The target is a metal-binding protein, with this sequence: MHKEELIALHQFMFTIKENLESENPNLSFEHYNSLKINPNQVHKSKMEHKHAIFVLGEEIAEAMKDVEPSASKRIAARMSELARRTEKEIDEMPDEKY

The starting binder is a nanobody, numbered sequentially along its chain like the target: QVQLVESGGGLVQAGGSLRLSCAASGRTSSIKIVGWFRQAPGKEREIVGAIIIEFGITYYADSVRGRVTISRDYAQNTVYLQMNSLKPEDTAVYYCAAITRLPPGNHVAPSAYEYWGQGTQVTVSS

The two are predicted to dock like this:
Amino acid sequence: MHKEELIALHQFMFTIKENLESENPNLSFEHYNSLKINPNQVHKSKMEHKHAIFVLGEEIAEAMKDVEPSASKRIAARMSELARRTEKEIDEMPDEKY
Amino acid sequence: QVQLVESGGGLVQAGGSLRLSCAASGRTSSIKIVGWFRQAPGKEREIVGAIIIEFGITYYADSVRGRVTISRDYAQNTVYLQMNSLKPEDTAVYYCAAITRLPPGNHVAPSAYEYWGQGTQVTVSS
């Protein structure tokens, strides 16, 4: 997926976050908010946007657990794993691999 | 390039359940998001919910949350809307819609969706 498509997907998911927060102010997007990233920061890397998408996806899926408990747990777990892998890729320096 | 056909609408009594289908054909591998919308007489089209196809992440509008679920069948290129505990105010024409290229802006609005089905009528009697 190209960087522009990832940013557009990030924008889509951010709109979902805003709608959910406006309807239920008790929802917490603490992990996503801690990243201090938003879709408008087009200068951020492709991998940083991808990581943010997976973190946000986990928290959106958790917000849907009352609607789809088993599917939401599975999706949240997958998003959490993808976020972890993407963070590891961001932290890797090309010359740090031997 | 994408065609969408809804089915499964009909008359149901309040408290009942109904499953709508959105069958996709054409370049279905390009579909990123499927949304379900409804339009009651004299009202604007409103989102019911959406699914991000690649990840299975779902969103539901507050007015239907807890009463609807969206699922998919990858083998048949079909997205479903399961509706439970139906109320007379759920009476509307239901549309499925698809995004193949993600636009900027409000992605839960009807204007974000490129392809639309013809709609299927759902009528909930009291």

All structures and effects described here come from computation, and none was measured in an experiment.

What happens when the binder's CDR3 takes the substitution Y113S? It is predicted to be strongly deleterious. Y113 only grazes the target's F12, yet with serine there the binder has no reliable placement. So slight a contact does not explain the loss, though the ring may help support the loop.

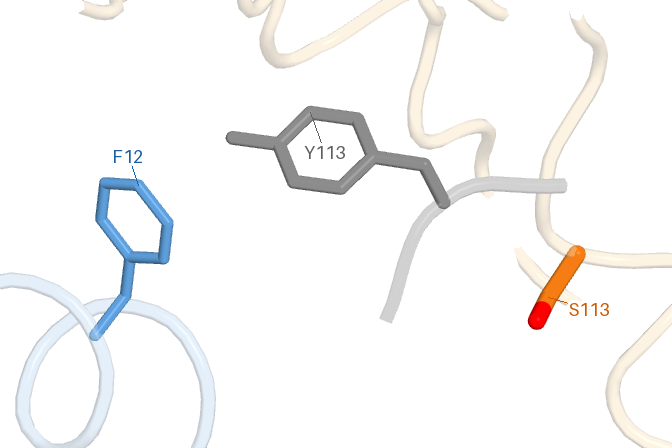
Y113S overlaid on the baseline near the target's F12, with the old side chain gray, the new one orange and target residues blue. Only one of the repeated predictions is pictured each time, with dashes for its possible hydrogen bonds; some don't hold up in repeat predictions, and the text doesn't count them.

How does a mutant with I57N in CDR2 and V108Y in CDR3 fare? The modelled interaction gets much weaker. In the baseline, I57 lies against the target's G57, I60 and M79, and V108 against its T15, whereas the mutant finds no convincing pose. A small amide may suit the greasy patch poorly, or tyrosine may be too bulky at 108, but the two effects cannot be separated here.

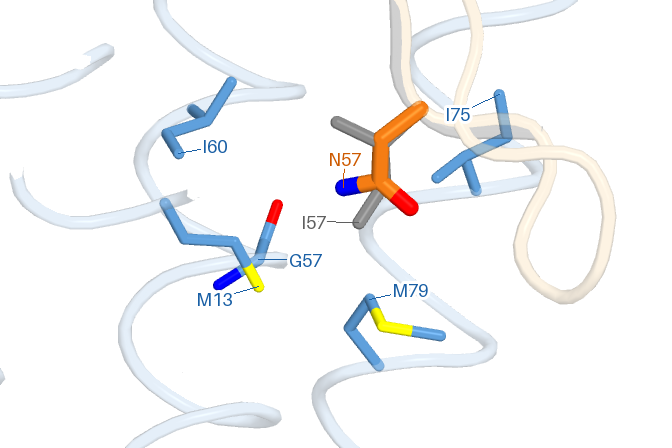
I57N overlaid among the target's M13, G57, I60, I75 and M79.

What about F55L in CDR2 with L102V, G105S and V108S in CDR3? Together they are predicted to be highly deleterious, and the binding arrangement becomes uncertain. Before the change, F55 rests on the target's F54 and M79, L102 on its L9 and V108 on its T15, which G105 also brushes. Three nonpolar side chains shrink at once, which plausibly leaves too little surface to bury.

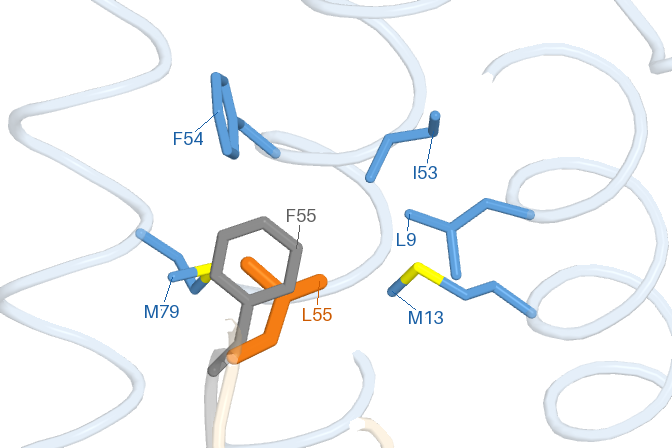
F55L with the target's L9, M13, I53, F54 and M79.

What comes of pairing S29D in CDR1 with G105A in CDR3? The modelled interaction gets much stronger, and this mutant becomes the baseline. Position 29 has no lasting contact before or after, and position 105 loses its faint touch on the target's T15. The gains lie in the binder's framework, where D62 and the backbone of Y60 now hydrogen-bond to the target's N19. The binder may sit a little differently, but neither substitution can be credited alone.

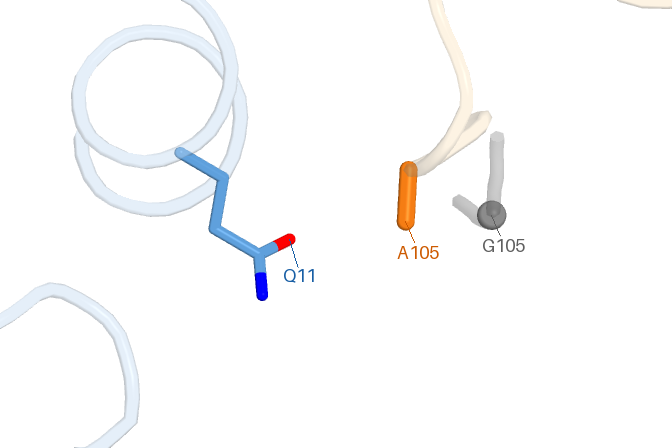
G105A near the target's Q11, with the old binder laid onto the new pose.

Does the picture change with I52V, T58H and Y59R in CDR2, plus L102S? This set is predicted to be strongly deleterious. The baseline's I52 nestles among the target's L9, F12 and M13, and Y59 spans its F12, T15, I16 and N19. T58 skims the target's I16 and M64, while L102 now meets its M1 and E5. No dependable pose remains in the mutant, perhaps because I52V trims the packing while Y59R brings charge to a largely nonpolar surface.

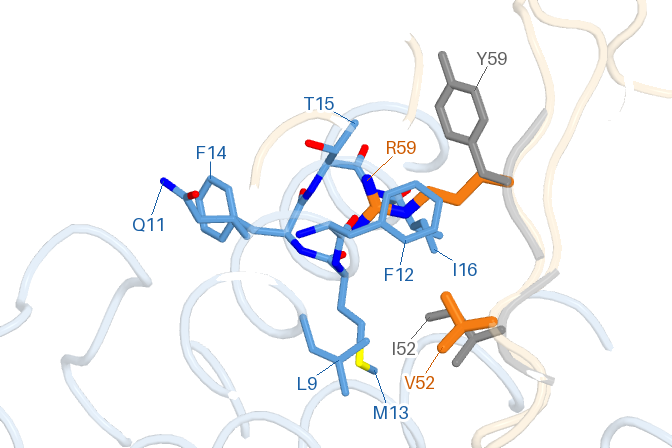
Y59R and I52V overlaid near the target's L9, F12, M13, T15 and I16.

How do K32S and I33N in CDR1 behave alongside I52R and F55I? The modelled interaction weakens sharply, with no clear placement. K32 has only a glancing contact with the target's E5, but I33 and I52 both press on its F12, and F55 covers its F54 and M79. Burying an amide and a charge beside a phenyl ring is probably costly, since neither finds a good replacement for water there.

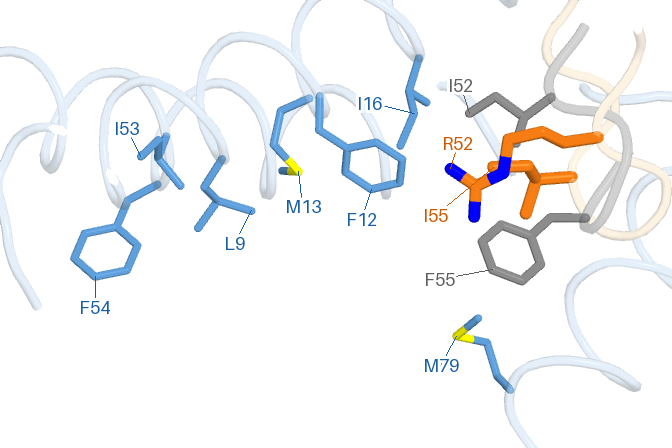
F55I and I52R with the target's L9, F12, M13, F54 and M79.

What if I33G, F55R, I57V and Y59F are combined? The prediction is strongly deleterious, and the complex is no longer well defined. Glycine removes the side chain that meets the target's F12, and arginine puts charge where a ring meets its F54 and M79. These seem harsher than shortening I57, beside the target's G57 and I60, or taking the hydroxyl from Y59, but no single cause is established.

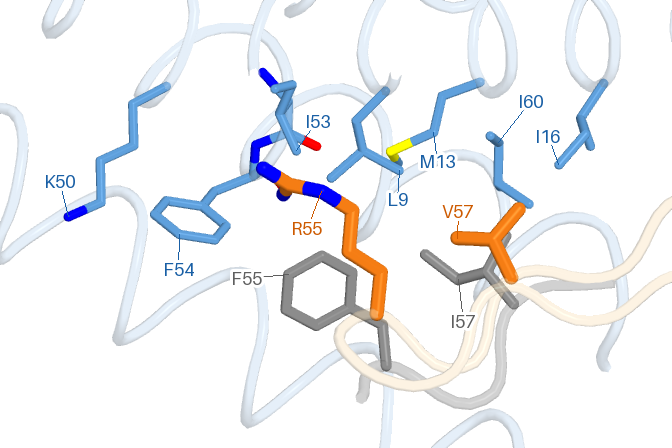
F55R and I57V overlaid near the target's M13, I53, F54 and I60.

How does the binder respond to A50M in CDR2 with H107M in CDR3? Its modelled interaction gets far weaker. Both original residues lie against the target's F12, with H107 also reaching its A8, and the mutant fails to settle into a trustworthy pose. Methionine may overfill the space at 50, or lack the flat shape that serves at 107.

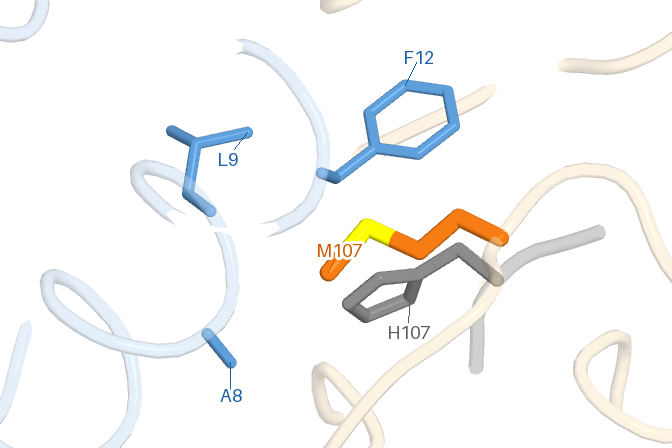
H107M beside the target's A8, L9 and F12.

What does F55L do by itself? It is predicted to be strongly deleterious. Leucine keeps the contact with the target's M79, adds its M13 and forms a backbone hydrogen bond to its R78, but loses its F54. Elsewhere Y60 gains packing on the target's E68 but gives up the bond to its N19, while Y59 leaves the target's F12 and R65 stops packing on its E23. The phenyl ring appears to help position the whole binder, in a way that nonpolar character alone does not.

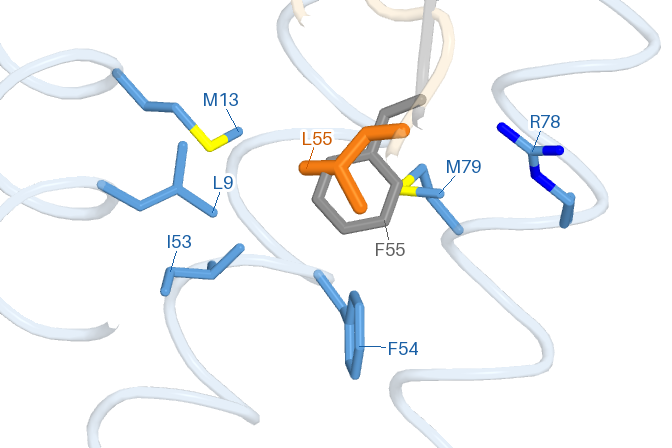
F55L among the target's M13, F54, R78 and M79.

And what is the effect of I57P? The modelled interaction gets weaker. Proline trades the target's G57 and I60 for its M13 and I75, while the binder's K32 and F55 pick up the target's M1 and L9, respectively. Those additions do not compensate, possibly because proline has less reach and constrains the CDR2 backbone.

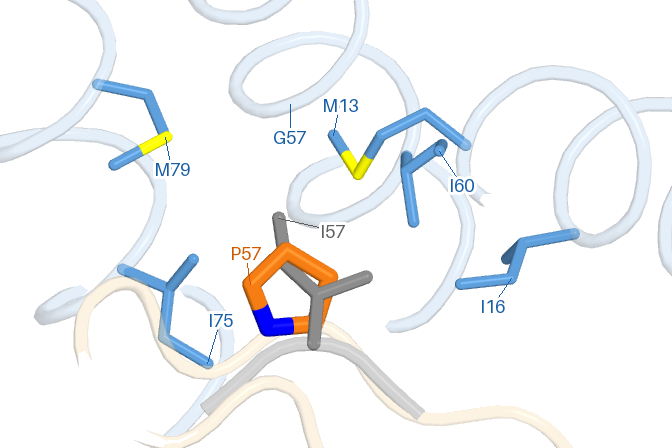
I57P with the target's M13, G57, I60 and I75.

Where does a mutant with K32R, E54R, F55Y and R101K land? It is predicted to be highly deleterious and lacks a credible pose. K32 and R101 only skim the target's E5, but the binder's E54 makes a salt bridge and a backbone hydrogen bond with the target's R78. E54R would turn that attraction into repulsion, and F55Y adds a hydroxyl near the target's nonpolar F54 and M79. Either could contribute.

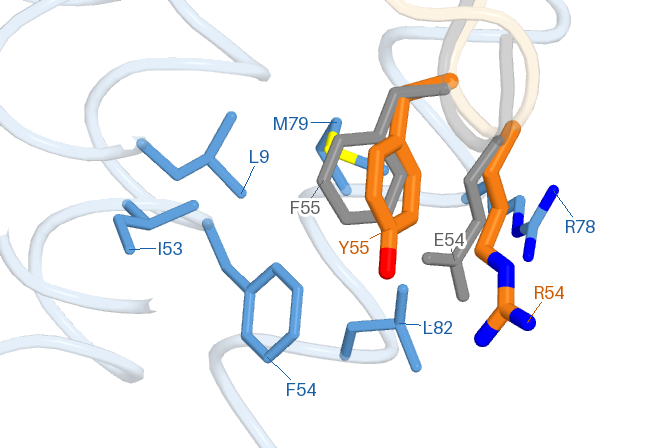
F55Y and E54R overlaid near the target's F54, R78 and M79.

What follows from I57W with Y59D? The modelled interaction becomes much weaker, leaving the binder's position unresolved. Tryptophan may crowd the spot where I57 meets the target's G57 and I60. Aspartate, being short and charged, is also an unlikely stand-in for the ring that stretches from the target's F12 to its N19.

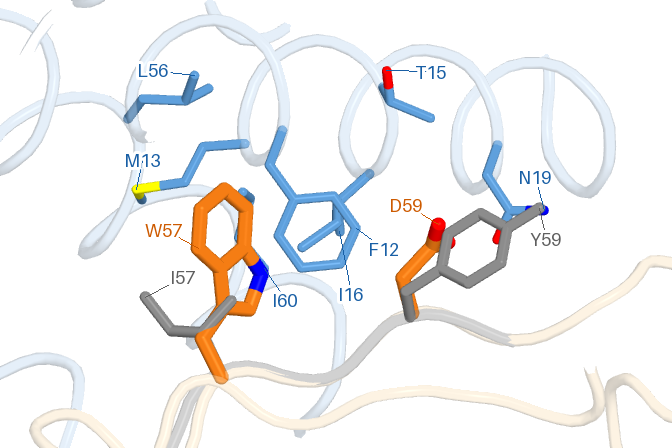
I57W and Y59D overlaid near the target's F12, I16, N19 and I60.

How do I33Y and V108T work as a pair? They are predicted to be strongly deleterious, with no firm pose. The baseline's I33 sits against the target's F12, which V108 touches lightly. Tyrosine may be too large for this snug site, and threonine makes position 108 more polar without much change in size.

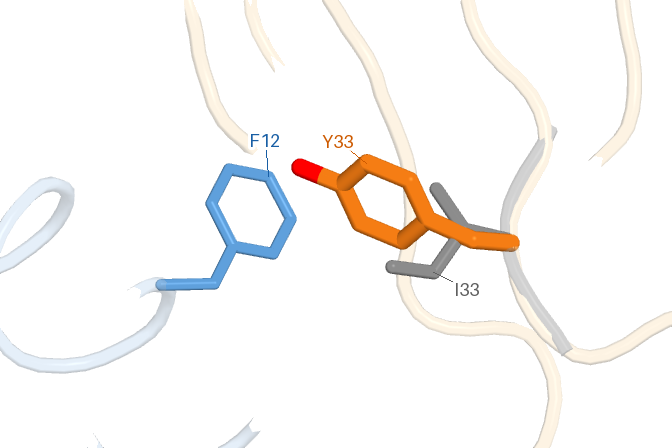
I33Y overlaid beside the target's F12.

What does V108L bring? It is predicted to be beneficial and is carried into the baseline. Valine only brushes the target's F12, whereas leucine lightly touches its T15 as well. The binder's F55 adds the target's L9 and I53, although Y59 loses the target's F12 and Y60 its backbone bond to N19. A little more nonpolar reach seems to suit this position, perhaps partly by shifting the fit elsewhere.

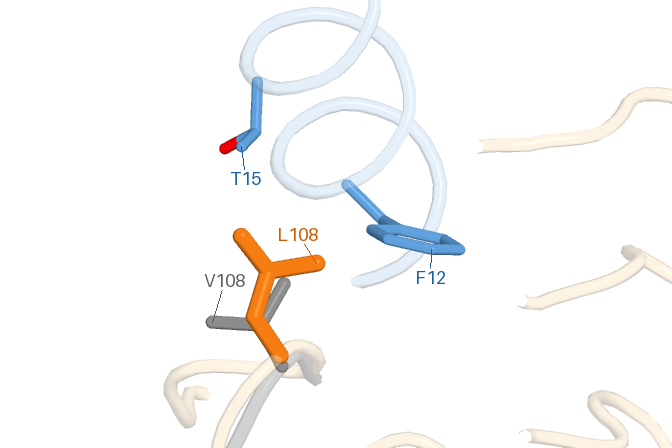
V108L beside the target's F12 and T15.

What results from K32R, E54D, F55L and Y59V together? The modelled interaction gets far weaker, and no reliable arrangement emerges. In the baseline, K32 meets the target's M1, E54 has a backbone hydrogen bond with its R78, and Y59 lies on its I16 and N19. F55 covers the target's L9, I53, F54 and M79. Since F55L was costly alone, it is a likely contributor, and losing the Y59 ring may add to the damage.

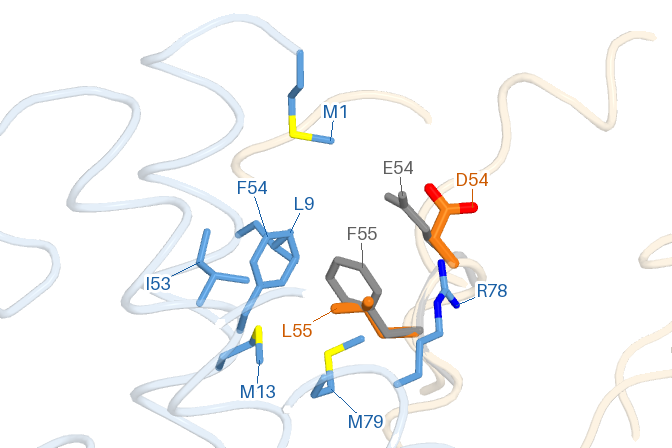
F55L and E54D overlaid near the target's L9, I53, F54, R78 and M79.

How does L108Y compare? It is predicted to be strongly deleterious. Leucine's light contacts with the target's F12 and T15 give way to an uncertain pose. This suggests limited room for a rigid ring with a polar tip, consistent with the earlier mutant containing V108Y.

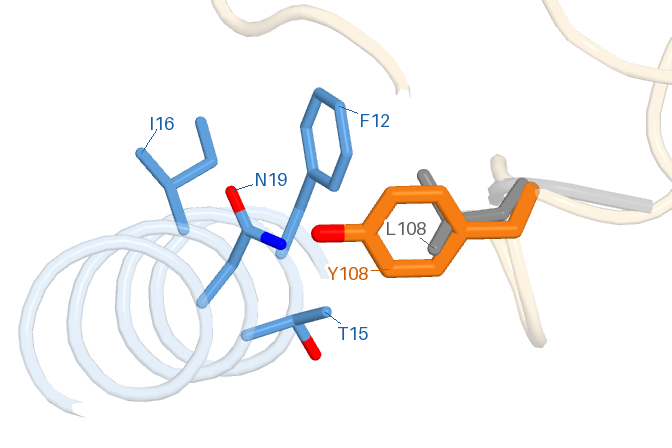
L108Y overlaid near the target's F12, T15, I16 and N19.

What happens when CDR3 takes P103E, P104A, A105G and E114D? The modelled interaction gets stronger, and all four enter the baseline. The restored G105 forms a backbone hydrogen bond to the target's Q11, and A104 newly grazes its A8 and Q11. Position 103 still brushes the target's A8, position 114 stays out of steady contact, and F55 loses the target's I53. Replacing two prolines and regaining glycine may free the loop to approach the helix, though the individual contributions are unknown.

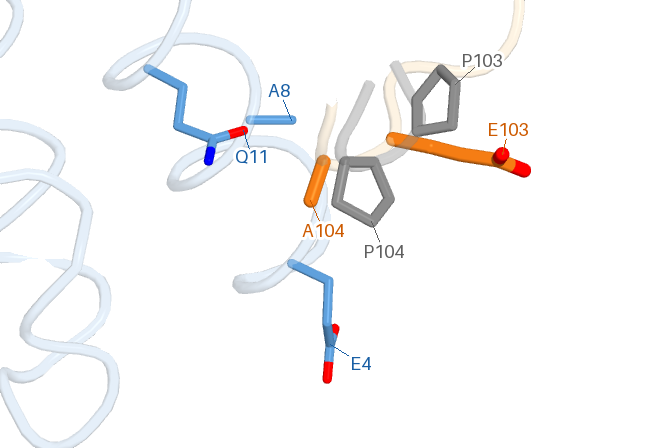
P103E and P104A near the target's E4, A8 and Q11.

What does I57H do? It is predicted to be neutral, so the baseline keeps isoleucine. I57 contacts the target's G57 and I75, and histidine adds its M13, I60 and M79, plus a hydrogen bond to the backbone of its G57. The binder's F55 also reaches the target's R78, and R65 forms a salt bridge with its E23. The cost of burying a polar ring may offset these gains, so more contacts need not mean a better design.

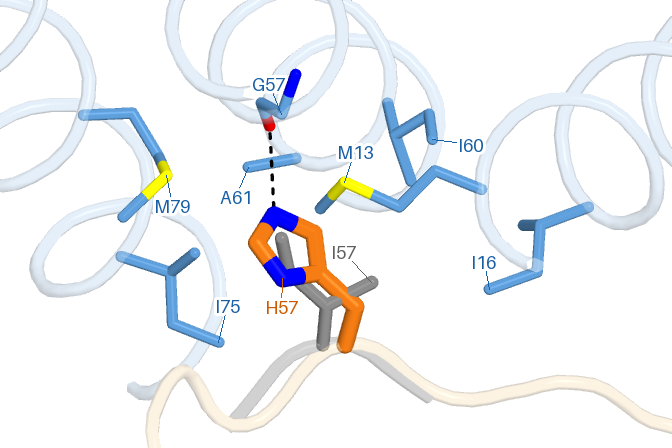
I57H among the target's M13, G57, I60, I75 and M79.

The best design overall carries S29D, P103E, P104A, V108L and E114D, with position 105 back at glycine. It has a confidently modelled interface and is predicted to interact much more strongly than the starting binder.

Its sequence is: QVQLVESGGGLVQAGGSLRLSCAASGRTDSIKIVGWFRQAPGKEREIVGAIIIEFGITYYADSVRGRVTISRDYAQNTVYLQMNSLKPEDTAVYYCAAITRLEAGNHLAPSAYDYWGQGTQVTVSS

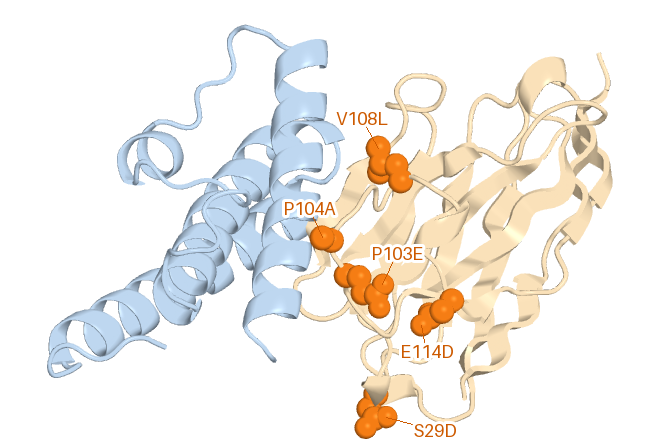
The whole final complex, with the target pale blue, the binder pale orange and side chains that differ from the start as orange spheres.

For this target, the predictions favor closely fitted nonpolar side chains on a mostly helical surface. The binder's I33, I52 and H107 surround the target's F12, and Y59 covers its I16 and N19, although these positions were changed only in groups. Single substitutions give firmer guidance: phenylalanine at 55 against the target's F54 and M79, isoleucine or histidine at 57 beside its G57 and I75, leucine at 108 against its T15, and tyrosine kept at 113.

Polar contacts complete the modelled interface, with the binder's D62 and R65 bonding to the target's N19, Y60 to its E68, and the backbone of G105, in a probably more flexible CDR3, to its Q11. The predictions argue against leucine at 55, proline at 57, tyrosine at 108 and serine at 113, and against combinations that shrink, overfill or add charge to the nonpolar core.